The target is a WYL domain-containing protein from Bacillaceae.

Target sequence: MKGLLENSKELKSKIMIYYIDTNNEVTQRIISVVEIKREHVIAYCHYRKQVRSFKFENILSCVPVKRRVGA

Starting minibinder: HISPKEKKKKIKILKEAIKWFDKQIKYYEKSGKLSKEEERAFRMAKKYFKLFKRLLKSFEAGDQDVIPHVNLLIDFYYKFRKEVEALQ

Predicted starting complex, target first:
Amino acid sequence: MKGLLENSKELKSKIMIYYIDTNNEVTQRIISVVEIKREHVIAYCHYRKQVRSFKFENILSCVPVKRRVGA
Amino acid sequence: HISPKEKKKKIKILKEAIKWFDKQIKYYEKSGKLSKEEERAFRMAKKYFKLFKRLLKSFEAGDQDVIPHVNLLIDFYYKFRKEVEALQ
């Protein structure tokens, strides 16, 4: 997971995560990492168009987003 | 891309994991005072129970974007189960 987060920060690339919030709701999110802290990441959330904090313990799965844009 | 045979196998494992997570949640809910390791296992079981149920639904519906997550989480399930059963 850490390597993927570092790549997202360095390359400004999108990653797909499954995140569990304080209401115990699991949601899929597409994020671009801004900063990696000790226990959380600060990332731009593309759906909400906001920078948000994501606790590492609540990121339950993390994979790269494959681009589907032609050209 | 995943073959129908491989998909059926992974669905079976996801269902097994969901039942096992549910069993752990109920076990720890009935337990008295939990150690720090047991509390962590309980918190993780509750979170991953919800995730595995969501993934199973998407995977059965034919969503191919979840396949990398399914593979990763099956591996996690086997490792986590070993760790939890060692506590008990």

All structures and binding effects here are model predictions, and experiments might show something different.

## Variant 1: K47S and K50V

Both lysines sit on binder helix 2. K47 lies against target I20 and L60 and hydrogen-bonds to N58, while K50 touches target N24 and bonds to its backbone. Predicted affinity decreases sharply, and no reliable bound structure emerges. The shorter side chains probably cannot keep these contacts, though either mutation could be responsible.

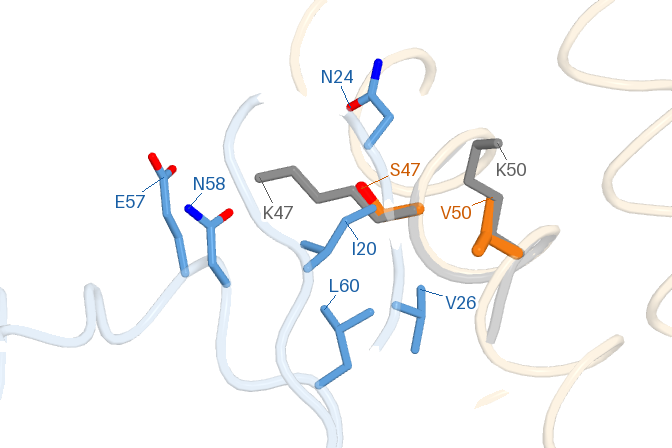
K47S and K50V laid onto the parent's pose, with old side chains gray, new ones orange, and target residues including I20, N24, N58 and L60 blue. Here and below, any dashes link polar atoms that lie close in one sampled model; the description keeps to bonds found in a majority of the models.

## Variant 2: K47R and K50R

The same lysines, facing target I20, N24, N58 and L60, become arginines. Predicted binding is essentially unchanged, so the parent sequence stays. Both arginines keep the old contacts, and R47 also bonds to the backbone of target E57. One long, positive side chain seems able to stand in for another.

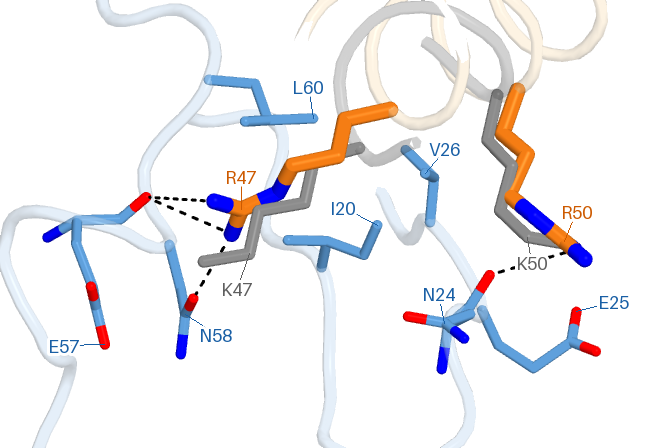
K47R and K50R beside target I20, N24, E57, N58 and L60.

## Variant 3: Y48V

Y48, on binder helix 2, rests against target L60. With valine there, the design is expected to be a much weaker binder and cannot be placed with confidence. A short, branched side chain probably fails to cover the leucine as the ring does.

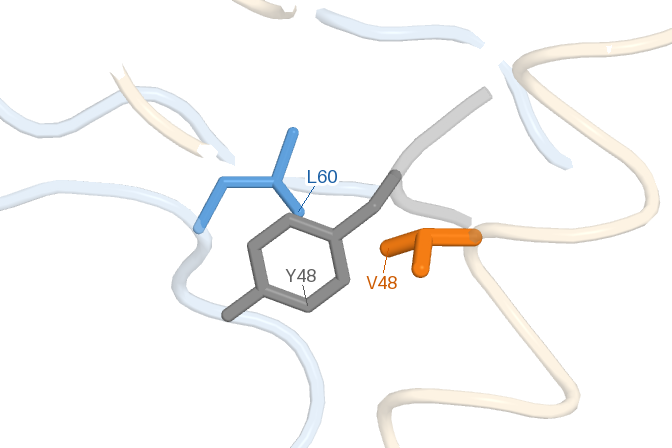
Y48V next to target L60.

## Variant 4: K47S and Y48E

Both binder residues touch target L60, and K47 also reaches I20 and N58. The variant comes out far behind in the prediction, with no dependable pose. Serine and glutamate likely offer too little nonpolar surface to the target's leucine and isoleucine.

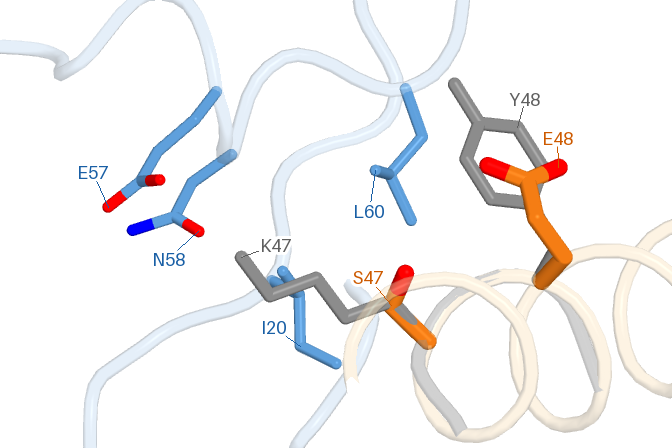
K47S and Y48E overlaid on the parent's pose near target I20, N58 and L60.

## Variant 5: K47Y and H69M

This pair alters K47, with its contacts to target I20, N58 and L60, and H69 on binder helix 3, which touches target Y18, S61, C62 and V63 and hydrogen-bonds to S61. It is predicted to impair binding severely. The bound arrangement is uncertain, but either mutation could cost a hydrogen bond.

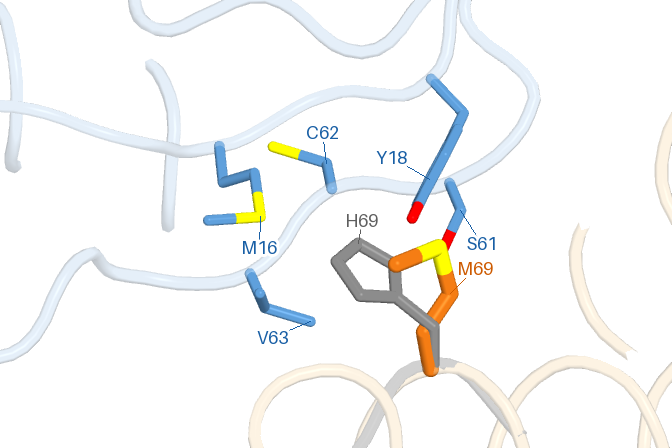
H69M superimposed on the parent's pose among target Y18, S61, C62 and V63.

## Variant 6: D65N

D65, on binder helix 3, has no steady contact with the target. Exchanging its carboxylate for an amide greatly decreases predicted affinity and leaves no trustworthy pose. The negative charge may matter, but the contacts do not explain the result.

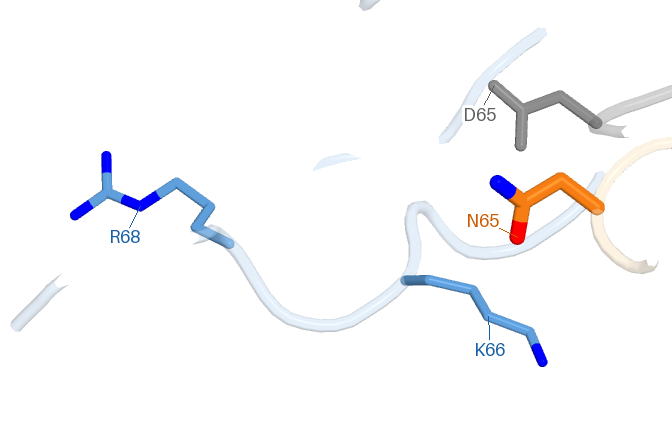
D65N with target K66 and R68.

## Variant 7: P4R and L51F

P4, on binder helix 1, makes no lasting target contact, whereas L51 on helix 2 sits against target Y18 and L60. The prediction puts this variant far behind, without a settled binding position. Crowding by the phenylalanine is plausible, although P4R may contribute.

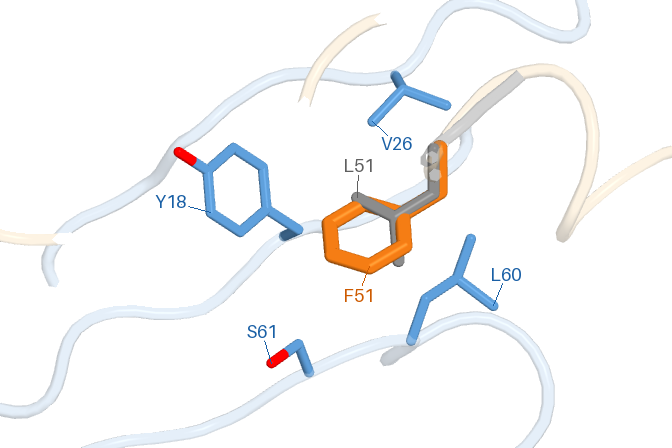
L51F laid onto the parent's pose near target Y18, V26 and L60.

## Variant 8: L51A

The binder leucine that meets target Y18 and L60 is trimmed to alanine. The variant comes out about level in the prediction and is not kept. A51 only grazes target Y18, V26 and L60, while binder H69 gains contact with target I17, and binder L73 with target S61. Leucine's full bulk appears dispensable, perhaps because these contacts compensate.

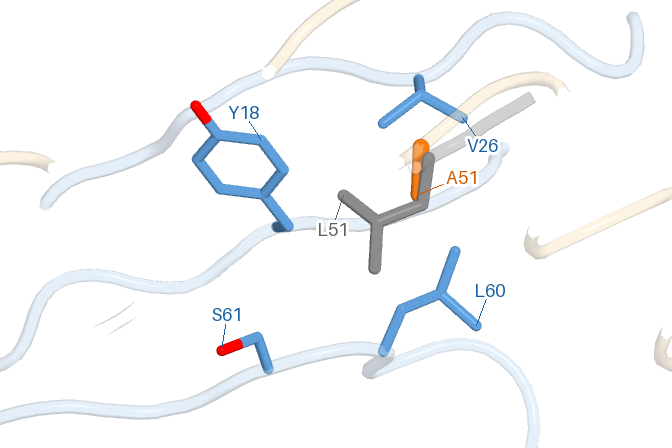
L51A facing target Y18, V26 and L60.

## Variant 9: K47E and R54K

Binder K47 contacts target I20, N58 and L60. R54, further along helix 2, lies on target Y18 and V26 and hydrogen-bonds to the V26 backbone. A far weaker binder is expected, and its placement is unresolved. The charge reversal is a likely cause, since glutamate cannot donate lysine's hydrogen bond, but R54K is not tested alone.

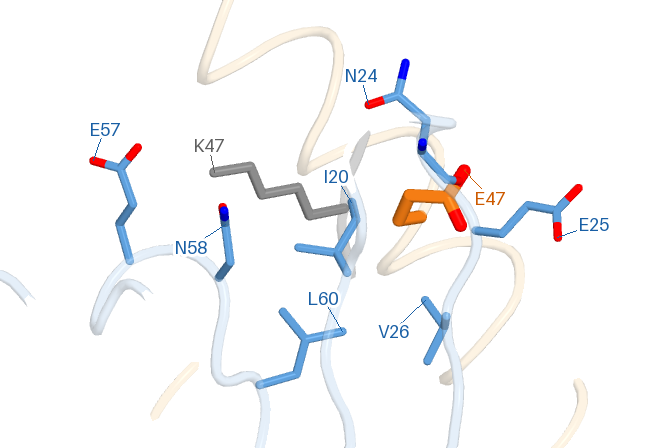
K47E near target I20, E57, N58 and L60.

## Variant 10: Y48F and L51R

Binder Y48, against target L60, loses its hydroxyl, and binder L51, against target Y18 and L60, becomes charged. Predicted affinity falls steeply, with no convincing complex. Arginine probably suits this nonpolar patch poorly, and the missing hydroxyl may also count.

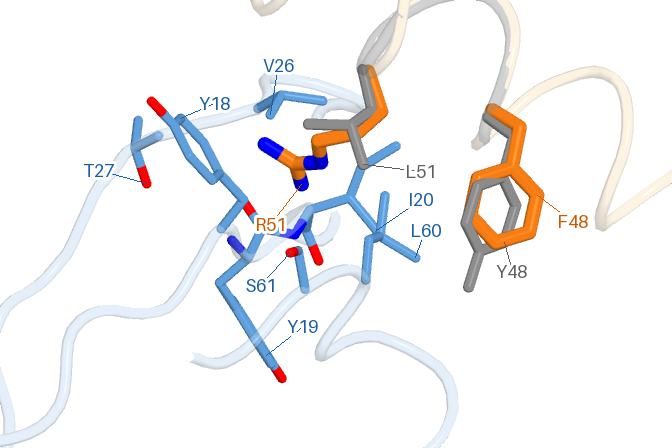
Y48F and L51R overlaid on the parent's pose by target Y18, I20, V26 and L60.

## Variant 11: L51Y

Tyrosine replaces the binder leucine beside target Y18 and L60. This single mutation is predicted to impair binding greatly, and no clear pose results. Since alanine is tolerated, the likely problem is a lack of room for the ring and its hydroxyl.

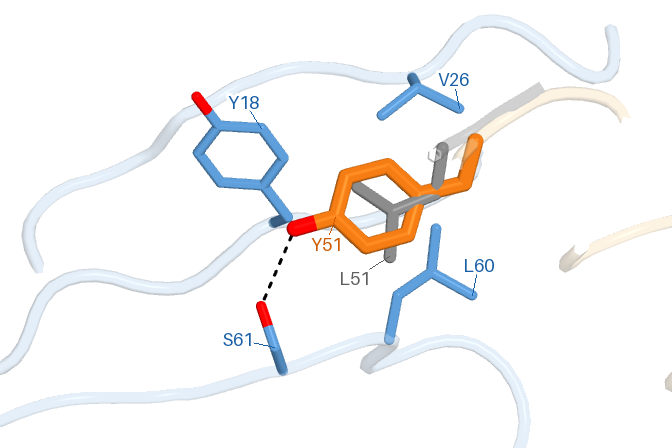
L51Y with target Y18, V26, L60 and S61.

## Variant 12: K50H and L51I

Binder K50 bonds to the backbone of target N24, and its neighbor L51 touches target Y18 and L60. The pair falls far behind in the prediction, and its docking is uncertain. Histidine may not reach that backbone, or isoleucine's branch near the main chain may fit badly.

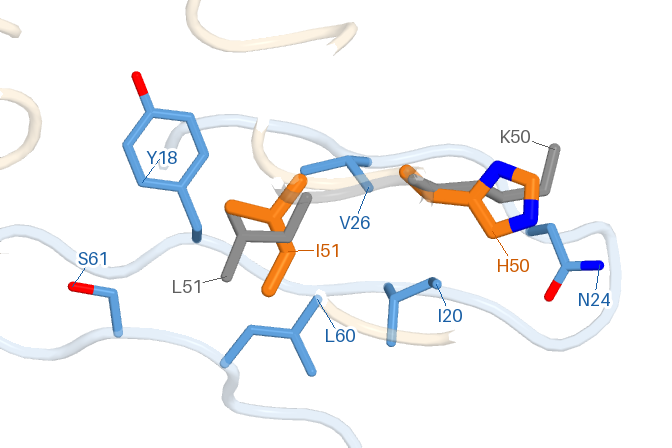
K50H and L51I near target Y18, N24, V26 and L60.

## Variant 13: K50Y and L51S

The same binder positions, facing target N24, Y18 and L60, now take an aromatic and a small polar residue. This variant is expected to be a weaker binder, again without a reliable structure. Burying serine's hydroxyl could be costly, though its effect cannot be separated from the tyrosine's.

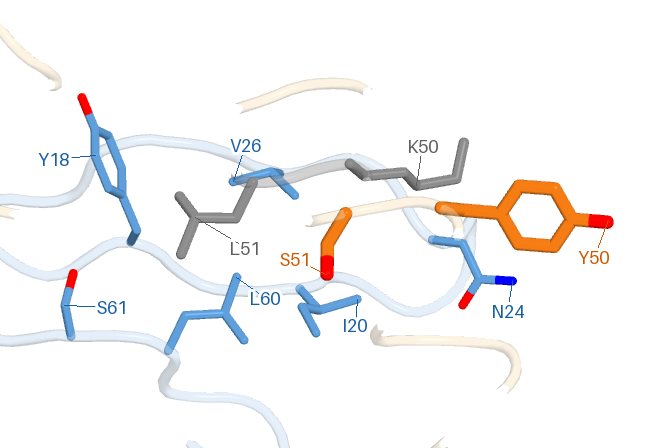
K50Y and L51S beside target Y18, N24, V26 and L60.

## Variant 14: R54V

Valine replaces the binder arginine that lies across target Y18 and V26 and bonds to the V26 backbone. Predicted affinity increases greatly, and this becomes the parent sequence. V54 only brushes those two residues, but binder L51 now meets target V26, and binder L73 meets target S61. Removing a long, charged side chain may let the helices seat better, outweighing the lost hydrogen bond.

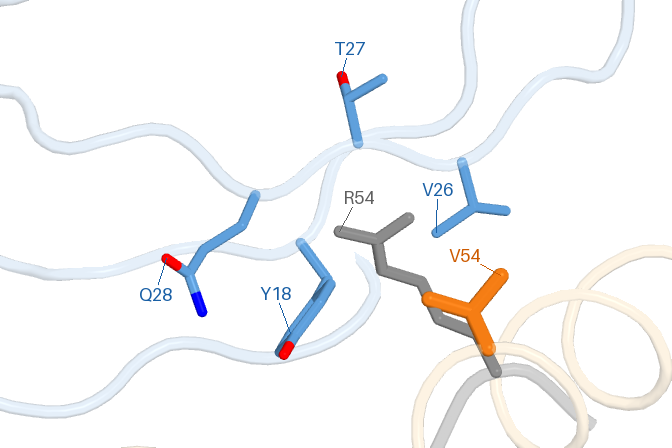
R54V opposite target Y18, V26, T27 and Q28.

## Variant 15: P68W and L72T

On binder helix 3, P68 rests on target V63, and L72 lightly touches target S61, C62 and V63. The variant comes out behind the new parent sequence in the prediction. W68 still meets V63 and binder H69 gains target I17, but T72 skims only V63. The large ring apparently adds little, while threonine may give up useful nonpolar cover.

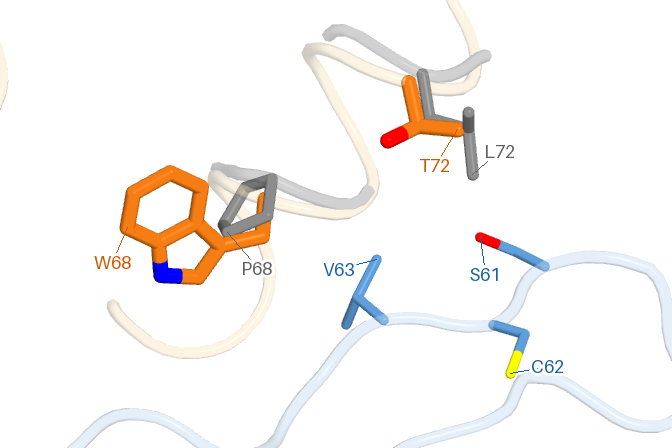
P68W and L72T alongside target S61, C62 and V63.

## Variant 16: M44K

M44, on binder helix 2, has no consistent partner on the target. Predicted affinity holds about steady, and the mutation is not carried forward. K44 likewise finds no partner, which probably explains the tolerance, although binder L73 loses contact with target S61.

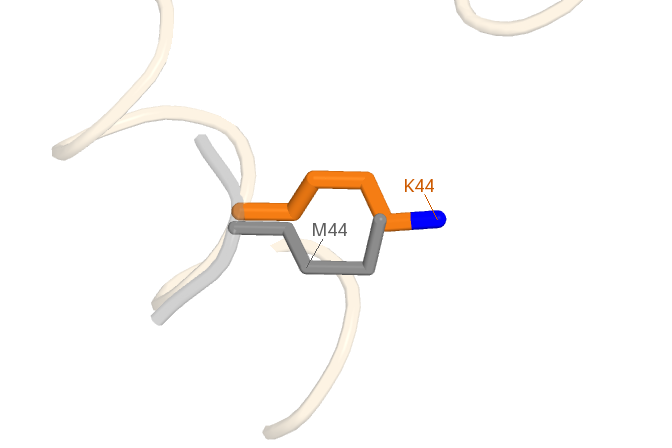
M44K, with no target residue near enough to show.

## Variant 17: K50L and L51F

In the parent sequence, K50 bonds to target N24, and L51 touches target Y18, V26 and L60. Together the mutations are predicted to impair binding heavily. L50 touches N24 without the hydrogen bond, while F51 keeps leucine's partners and adds target S61, which binder L73 no longer reaches. The ring may wedge the surfaces apart, consistent with the other aromatic residues tried there.

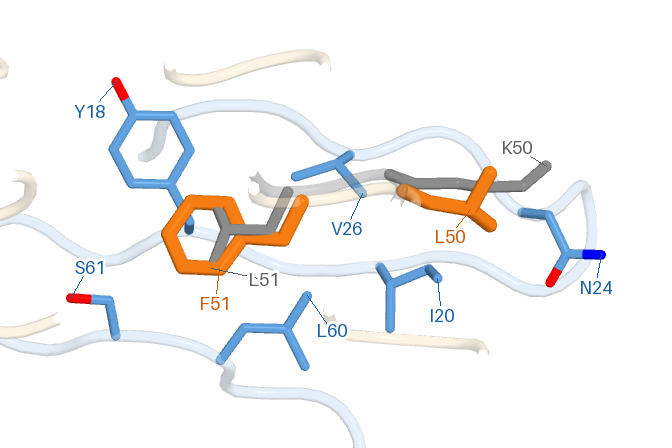
K50L and L51F among target Y18, N24, V26, L60 and S61.

## Variant 18: L51I

Binder L51, against target Y18, V26 and L60, changes to its isomer. Predicted affinity decreases. I51 keeps the same partners and binder V54 settles onto V26, but binder Y48 and K50 lose their hydrogen bonds to the backbones of target L60 and N24, respectively. Binder L73 also leaves target S61. The altered branching seems to disturb the surrounding fit.

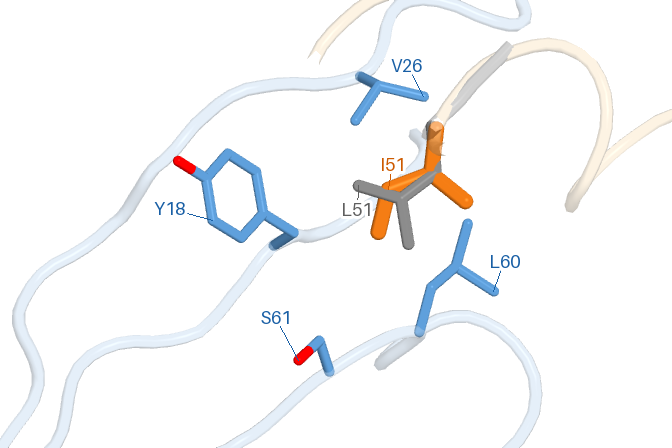
L51I against target Y18, V26 and L60.

## Variant 19: K50L and L73Q

Binder K50 bonds to the backbone of target N24, while L73 on helix 3 leans on target S61. The variant is expected to be a stronger binder, and both mutations are kept. Q73 hydrogen-bonds to S61 and to the backbone of target L60, and L50 stays against N24 without its bond. Binder V54 now sits firmly on target Y18 and V26, as binder L51 releases V26. Glutamine's pairing with polar groups plausibly drives the gain, but neither mutation is tested alone.

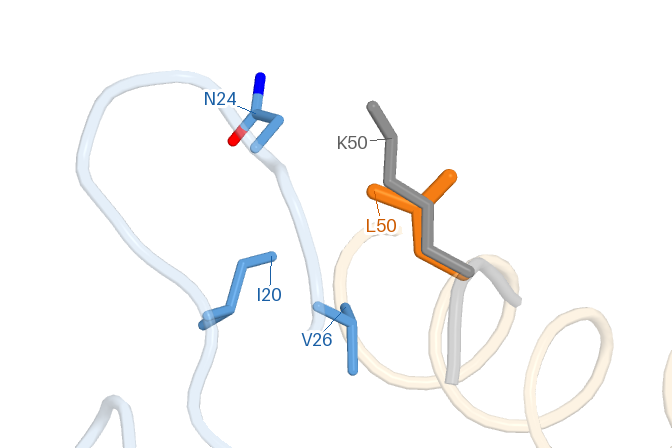
K50L near target I20, N24 and V26.

## The final design

Variant 19 is the best overall. It carries K50L, R54V and L73Q, comes out far ahead of the start in the prediction, and has a confidently modelled interface.

Final sequence: HISPKEKKKKIKILKEAIKWFDKQIKYYEKSGKLSKEEERAFRMAKKYFLLFKVLLKSFEAGDQDVIPHVNLQIDFYYKFRKEVEALQ

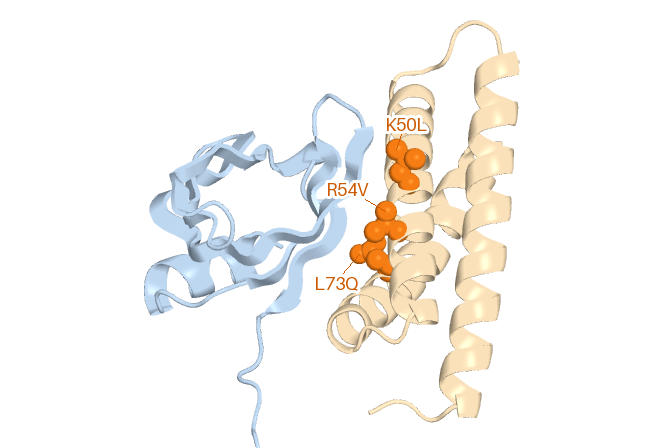
The final complex, with the target pale blue, the binder pale orange, and side chains that differ from the start as orange spheres.

## What this target wants from a binder

The predictions favor binder helices 2 and 3 covering the target's largely nonpolar strand surface at Y18, I20, V26, L60 and V63, supported by hydrogen bonds.

On helix 2, position 47 suits lysine or arginine, long enough to cross target I20 and L60 and bond to N58 and the E57 backbone. Position 48 favors tyrosine, which covers target L60 and bonds to its backbone. Around target Y18, the preference is for aliphatic side chains: leucine or alanine at 51, valine over arginine at 54, and the unvaried L55. Position 50 accepts lysine, arginine or, alongside Q73, leucine.

On helix 3, the favored design keeps H69 spanning target M16, Y18 and S61 through V63, and places glutamine at 73 to bond with target S61 and the L60 backbone. It also retains P68, L72 and D65, which ends up against target M16.

The predictions argue against aromatic residues or isoleucine at 51, valine at 48 and asparagine at 65. Less certainly, because the evidence comes from paired mutations, they disfavor short, acidic or aromatic residues at 47, polar or charged ones at 51, glutamate at 48 and methionine at 69.